# Mutating a minibinder against a bacterial IclR family regulator

The surface covered by this 69-residue minibinder lay on a bacterial IclR family transcriptional regulator. It included an exposed strand, a small hydrophobic patch, a loop bearing an aspartate and a tyrosine, and the charged start of a helix. All structures and binding outcomes described here came from computational prediction, and none was measured in an experiment.

Target sequence: MSAEKTLEILEQFDFESRTLSVPELAAKLQQPQSSVYRHMRVLKEKGYIIEYSPGLYSLGYIFLKLAKIVKMDIDLPVVSQEAMRELTRSTGETSILLVPSNLQAVCLAAVPSGHPIKVSSEQGNIVPIYGGASSKALLAYMGDQVVEELYLSGTVKKHTDQTILDLGDMLHHLEEIRQKGYSFSDSEIDYGVISYGMPIFDSDNKLVASLSVAGPKERMEKKEMNEIVHTIKIAVKKIENQL

Starting binder sequence: MLELELKDGGKILVITFKDEKGNFYAEVTIIHNGKRKRYKQPIPDPKYQSDLILLVLMIKAQVEKELGL

Structure prediction before any mutation:
Amino acid sequence: MSAEKTLEILEQFDFESRTLSVPELAAKLQQPQSSVYRHMRVLKEKGYIIEYSPGLYSLGYIFLKLAKIVKMDIDLPVVSQEAMRELTRSTGETSILLVPSNLQAVCLAAVPSGHPIKVSSEQGNIVPIYGGASSKALLAYMGDQVVEELYLSGTVKKHTDQTILDLGDMLHHLEEIRQKGYSFSDSEIDYGVISYGMPIFDSDNKLVASLSVAGPKERMEKKEMNEIVHTIKIAVKKIENQL
Amino acid sequence: MLELELKDGGKILVITFKDEKGNFYAEVTIIHNGKRKRYKQPIPDPKYQSDLILLVLMIKAQVEKELGL
Repeated sequence: MSAEKTLEILEQFDFESRTLSVPELAAKLQQPQSSVYRHMRVLKEKGYIIEYSPGLYSLGYIFLKLAKIVKMDIDLPVVSQEAMRELTRSTGETSILLVPSNLQAVCLAAVPSGHPIKVSSEQGNIVPIYGGASSKALLAYMGDQVVEELYLSGTVKKHTDQTILDLGDMLHHLEEIRQKGYSFSDSEIDYGVISYGMPIFDSDNKLVASLSVAGPKERMEKKEMNEIVHTIKIAVKKIENQL
Repeated sequence: MLELELKDGGKILVITFKDEKGNFYAEVTIIHNGKRKRYKQPIPDPKYQSDLILLVLMIKAQVEKELGL
């Protein structure tokens, strides 16, 4: 009975799968229902899952406490809020704050565009770290060994014709990001989305997050790149000054 | 992923992608009356389609018609 299998059950819950049955979990994990029941019993006893209705389970309320504890130790969304609102207001597009987690990126905050059609991101979203401006701004400062592991492990998937699939190409692009101070992405994960991003460093010059602006290509192409990059830089500096 | 609001306060989420054979699709998630429904529909090659925003608006109209909105 491995802890990995118990944790894998939790990983099956997602925005699209907020309630799951044991048969569904067994199918997703390709495991016998009896094995899933044993792990579910532990998770239920510890409060990590609850029986939402007969035979249907959801994530337990303990995660609200754990999320609050994480937020108390990481003040980044709070200190970023004003700068992100101003960034979205001035550009007209969604601003997104990401942090690295293992070989993925997690959205800590997003300020949606005021436009009816906009890029959508929510706190807690997990996105590929190898594509998009926010993700590449993180990856550029995580070290070549991390980039090599990402590309050699088979984790990188083709999402579009623009997804950077070659390790050498990615290392080159990340070096350009370090030299220019910003990242750019056109349709690397979602076709028709353009984004610009920058890393955020703390007072010890340690990478803590990235900030980006993202929108539909049709609107983003009409904007001046230098103005967008300048506006993101102002927002990043305001955030960094509080770290 | 693109998002837009339906007439009654629901919303749709749209991801456009290209499959292994080179065909383009939109994956549409409808969030309406507390329910989520998701489907894929073919779309024209965005290179020959002038405006992704117009495509998403057409999808919205189609969804609203199907929902009776």

Initially, the binder's first residues paired backbone to backbone with target K118 and S120, while its second helix rested against target I117, G192 and P216. Each design was made from the baseline, meaning the best binder so far, and compared with it. Mutations were carried forward only when predicted binding improved.

## Design 1: D51F

Binder D51 sat in a loop against target E218, placing two negative charges together. Replacing it with phenylalanine left predicted binding essentially unchanged. The ring hardly reached E218, and binder K18 stopped packing against target D161. Any relief from repulsion may have been offset by lost contact.

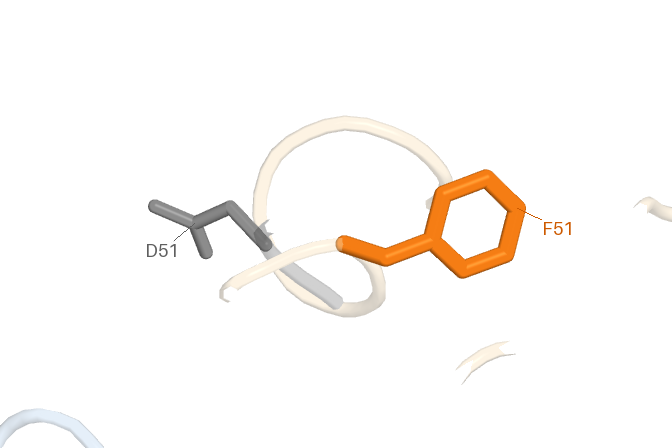
D51F, with the old binder overlaid on the new pose, the old side chain gray and the new one orange; target residues, blue in other close-ups, are too distant to appear. In every panel, a dashed line is a polar contact in that particular model; the text goes by what most predictions agree on, which may be fewer bonds.

## Design 2: K47N

Binder K47, in the first helix, had no lasting contact with the target. With asparagine there, predicted binding stayed about the same. N47 also found no stable partner, which probably explains why removing the charge mattered little.

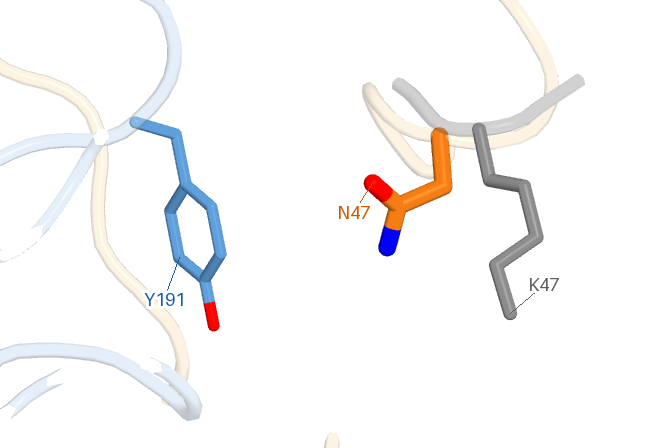
K47N, shown with target Y191.

## Design 3: E3R

Binder E3, in the first strand, paired with the backbone of target K118, packed against K118 and S120, and hydrogen-bonded to S120. Arginine at this position was predicted to destabilize the complex. No reliable pose emerged, so its contacts could not be assigned. A positive charge beside target K118 may have been unfavorable, as may the removal of glutamate's hydrogen bond.

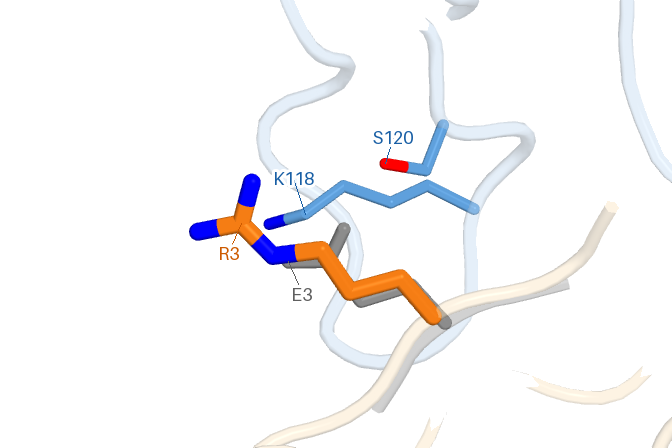
E3R, shown with target K118 and S120.

## Design 4: L4A

Next along the strand, binder L4 lay against target P116 and I117. Shortening it to alanine greatly improved predicted binding, and L4A entered the baseline.

A4 only grazed those residues. Binder L2 gained contact with target P216, while binder K18 and P46 lost their packing against target D161 and Y191, respectively. Leucine may have crowded the interface, with alanine letting the binder settle differently, although the contacts alone did not explain so large a gain.

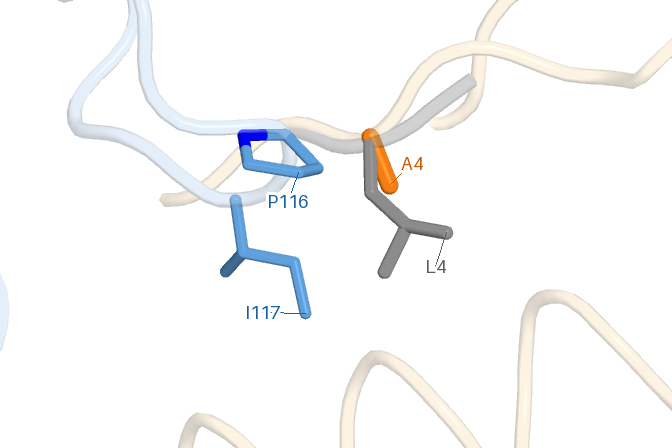
L4A, shown with target P116 and I117.

## Design 5: I15N and I53E

Binder I15, in the second strand, touched target D190, and binder I53, in the second helix, covered target I117 and P216. Making both polar reduced predicted binding. N15 kept little contact with D190. E53 retained its neighbors and formed a salt bridge with target R219, but binder L52 lost its backbone hydrogen bond to target E218. Drawing a carboxylate out of water onto a hydrophobic patch may have cost more than the salt bridge returned, though the two mutations were not separated.

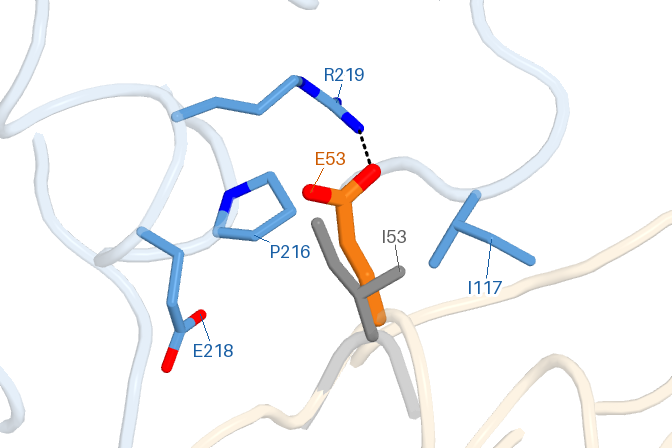
I53E, shown with target I117, P216, E218 and R219.

## Design 6: T16F

Binder T16, in the second strand, hydrogen-bonded to the backbone of target Y191. Phenylalanine made no appreciable difference to predicted binding. It lacked threonine's hydroxyl but bonded to Y191 through its own backbone, perhaps an even exchange. Meanwhile, binder D51 gained packing against target E218, and binder L52 lost it against target G192.

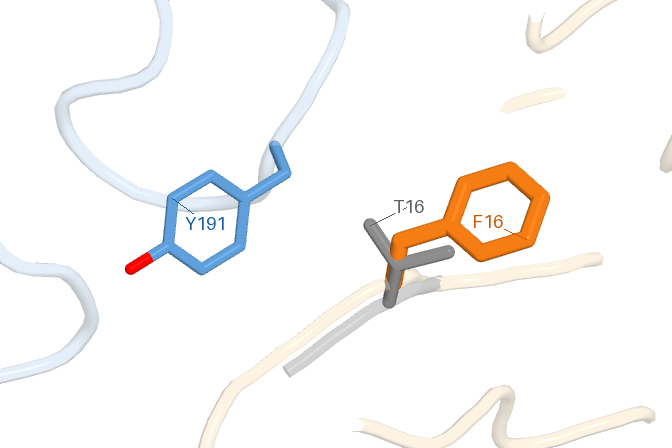
T16F, shown with target Y191.

## Design 7: I53D and V56M

Binder I53 and V56, a helical turn apart, both contacted target I117, and I53 also met target P216. The double mutation was predicted to destabilize the complex severely.

M56 still reached I117, but D53 lost the hydrophobic contacts and sat near the like charge of target E218. Binder L2 shifted from target P216 to V193, and new bonds from binder E5 to target P116 and K118 did not compensate. The short, charged aspartate was the likelier cause, although methionine may have contributed.

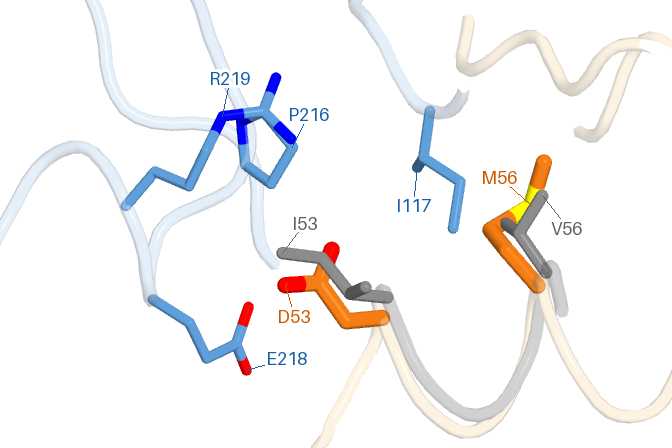
I53D and V56M, shown with target I117, P216, E218 and R219.

## Design 8: R36L

Binder R36, in the fourth strand, formed a salt bridge with target E16 but also lay near the positive target R18. Predicted binding was largely unaffected by leucine. L36 still touched E16, and binder R38 took up the salt bridge, suggesting that one arginine could stand in for the other.

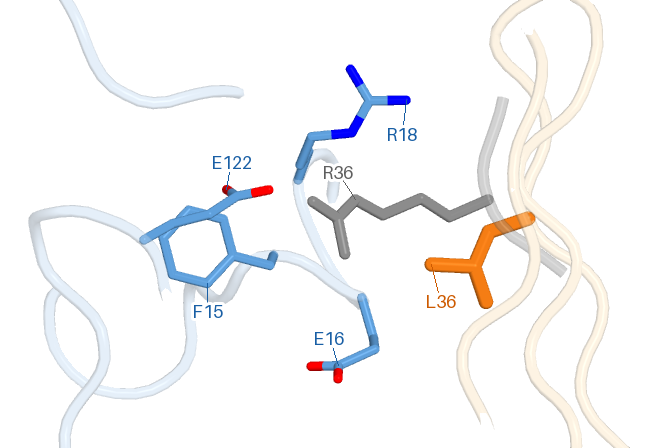
R36L, shown with target F15, E16, R18 and E122.

## Design 9: S50R

Binder S50, in the first helix, only brushed target E218. Mutation to arginine left predicted binding about where it was. R50 made no persistent target contact, so a nearby opposite charge was apparently not enough to secure a salt bridge.

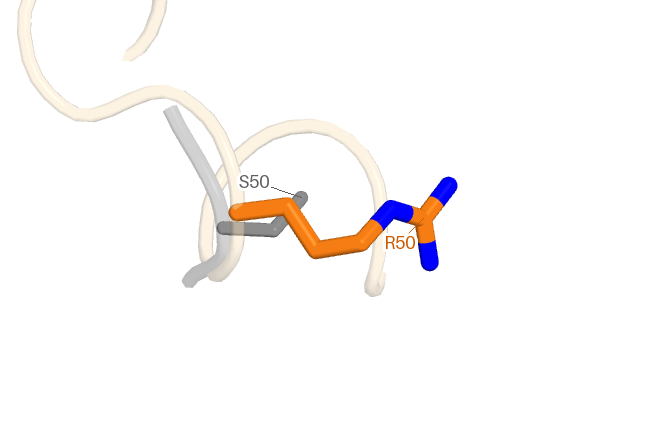
S50R, with no target residue near enough to be drawn.

## Design 10: E3W and S50N

These mutations replaced binder E3, which engaged target K118 and S120, and binder S50, at the fringe of target E218. Predicted binding was sharply reduced.

W3 preserved the backbone pairing and packing but lacked the hydrogen bond to S120, while N50 remained peripheral. Binder L2 lost contact with target V119, and binder I53 gained it with E218. Together with E3R, this suggested that glutamate suited position 3, although an effect of S50N could not be excluded.

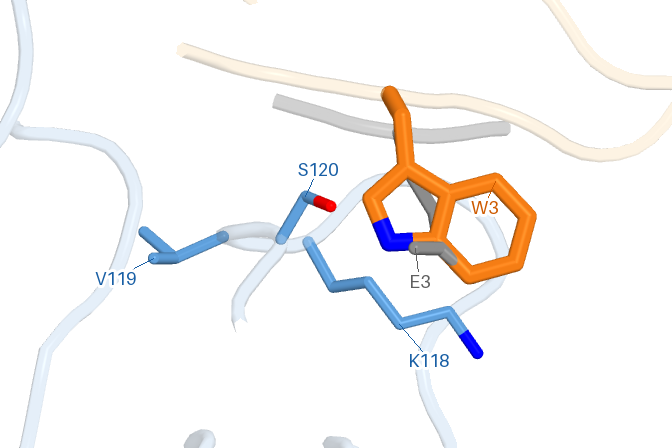
E3W, shown with target K118, V119 and S120.

## Design 11: I53Q

Here binder I53, seated on target I117 and P216, was mutated alone. Glutamine was predicted to destabilize the complex. Q53 kept both contacts and added a hydrogen bond to target R219. Since even an uncharged polar residue fared worse than isoleucine, the patch probably favored a nonpolar partner, consistent with the designs containing E53 and D53.

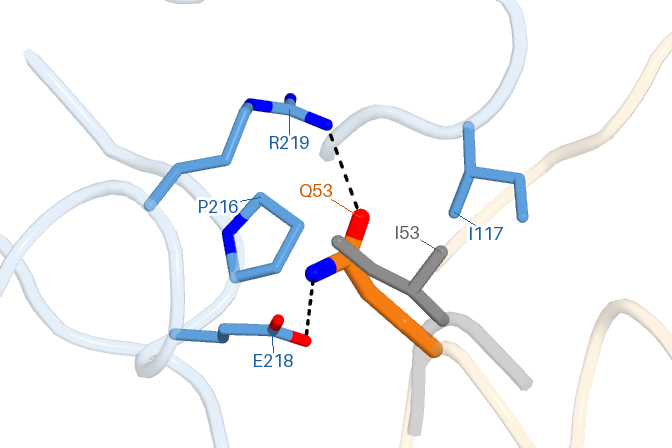
I53Q, shown with target I117, P216, E218 and R219.

## Design 12: R38K and L52H

In the baseline, binder R38, in the fourth strand, made only glancing contact with target E16. Binder L52, in the second helix, touched target G192 and hydrogen-bonded through its backbone to target E218. The pair of mutations was predicted to stabilize the complex substantially, and both joined L4A in the baseline.

K38 packed against E16 and formed a salt bridge with it. H52 kept leucine's interactions, added packing against target Y191 and E218, and made a side-chain hydrogen bond to E218. Binder T16 also came to rest on Y191. Histidine's flat, polar ring plausibly suited this partly aromatic, partly acidic site, but neither mutation was tested alone.

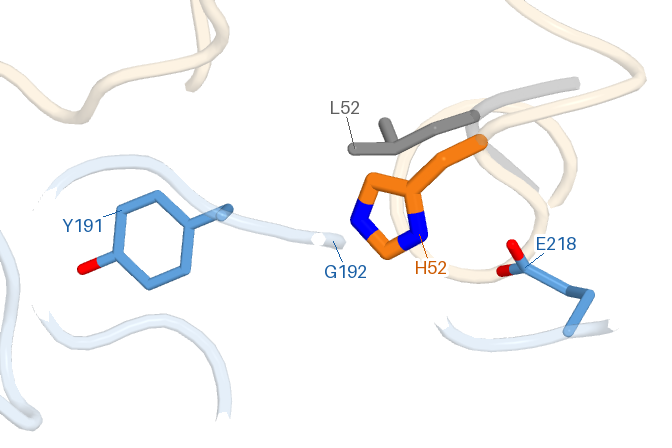
L52H, shown with target Y191, G192 and E218.

## Design 13: I15S

Binder I15 presented a hydrocarbon side chain to the charged target D190. Serine improved predicted binding and was carried forward. S15 stayed in contact with D190 and hydrogen-bonded to it, and binder F17 now touched D190 as well. A small hydroxyl probably matched the carboxylate better. Polarity alone seemed insufficient, since the earlier N15 had made no such bond.

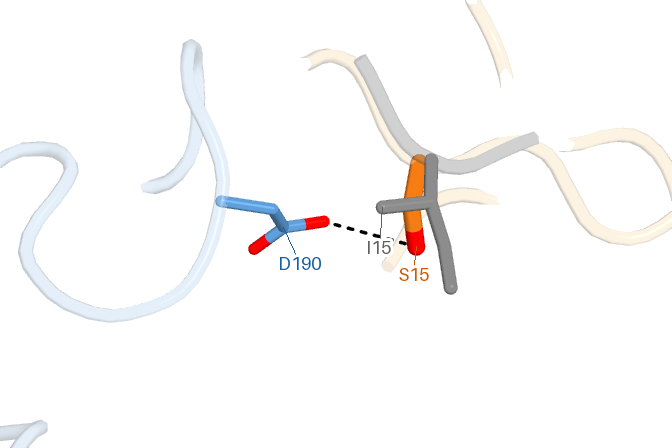
I15S, shown with target D190.

## Design 14: D51Y

Binder D51 still lay close to the negative charge of target E218. With tyrosine in its place, predicted binding was reduced. The backbones of binder Y51 and I53 both hydrogen-bonded to E218, and I53 also packed against it. These apparently favorable contacts did not explain the decline.

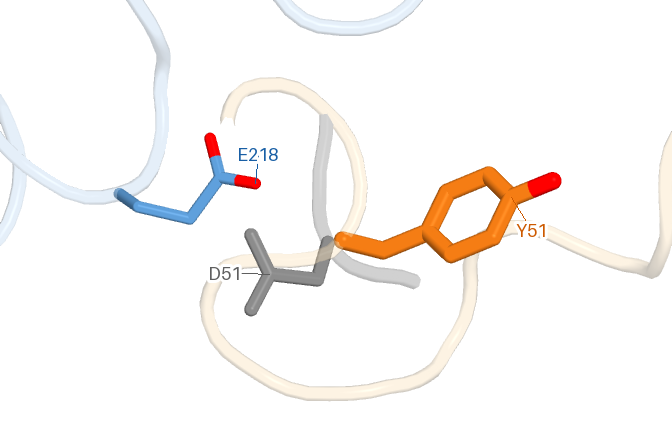
D51Y, shown with target E218 and the old binder overlaid on the new pose.

## Design 15: D51S

The same aspartate beside target E218 was changed to the smaller serine. This mutation was predicted to destabilize the complex. S51 and the backbone of binder I53 hydrogen-bonded to E218, while binder H52 lost its side-chain bond and packing there.

Aspartate may have held the loop in a shape that suited H52, which would fit the neutral result of D51F before histidine was present. That remained tentative, because D51Y reduced predicted binding without those losses.

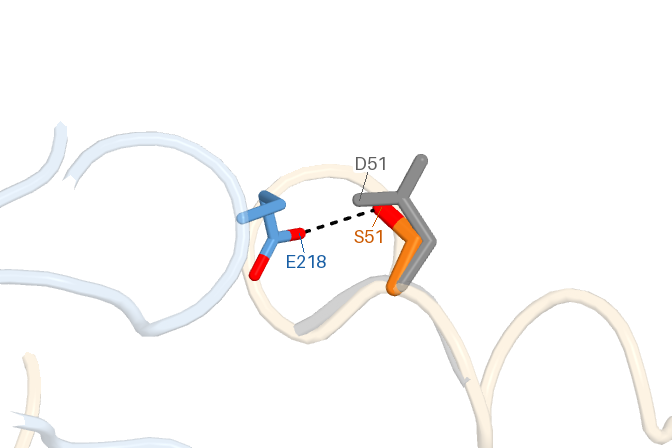
D51S, shown with target E218 and the old binder overlaid on the new pose.

## The final design: L4A, I15S, R38K and L52H

Design 13 was the best overall. Its interface was modelled with confidence, and its predicted binding was greatly improved over the start.

Final binder sequence: MLEAELKDGGKILVSTFKDEKGNFYAEVTIIHNGKRKKYKQPIPDPKYQSDHILLVLMIKAQVEKELGL

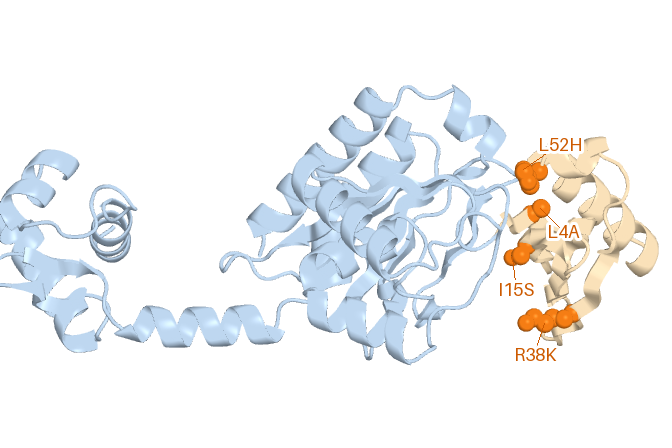
The whole final complex, with the target pale blue, the binder pale orange and the mutated side chains as orange spheres.

## What this target wants from a binder

Along the target's exposed strand, the predictions favored backbone pairing from binder positions 1 and 3, with glutamate at 3 to hydrogen-bond to target S120 and a small alanine at 4. Nonpolar binder residues L2, I53, V56 and L57 covered the hydrophobic surface formed by target I117, V119, V193 and P216.

Around that core, the predictions favored a small hydrogen-bond donor, serine, at binder position 15, facing target D190. They also favored histidine at 52, against target Y191 and E218, in combination with lysine at 38. Binder positions 16, 36, 47 and 50 tolerated the single mutations tried.

The predictions argued against arginine or, less certainly, tryptophan at binder position 3, leucine's bulk at 4, and polar or acidic residues at 53, even when these bonded to target R219. With H52 present, they also favored keeping binder D51 over tyrosine or serine, despite its nearness to the like charge of target E218.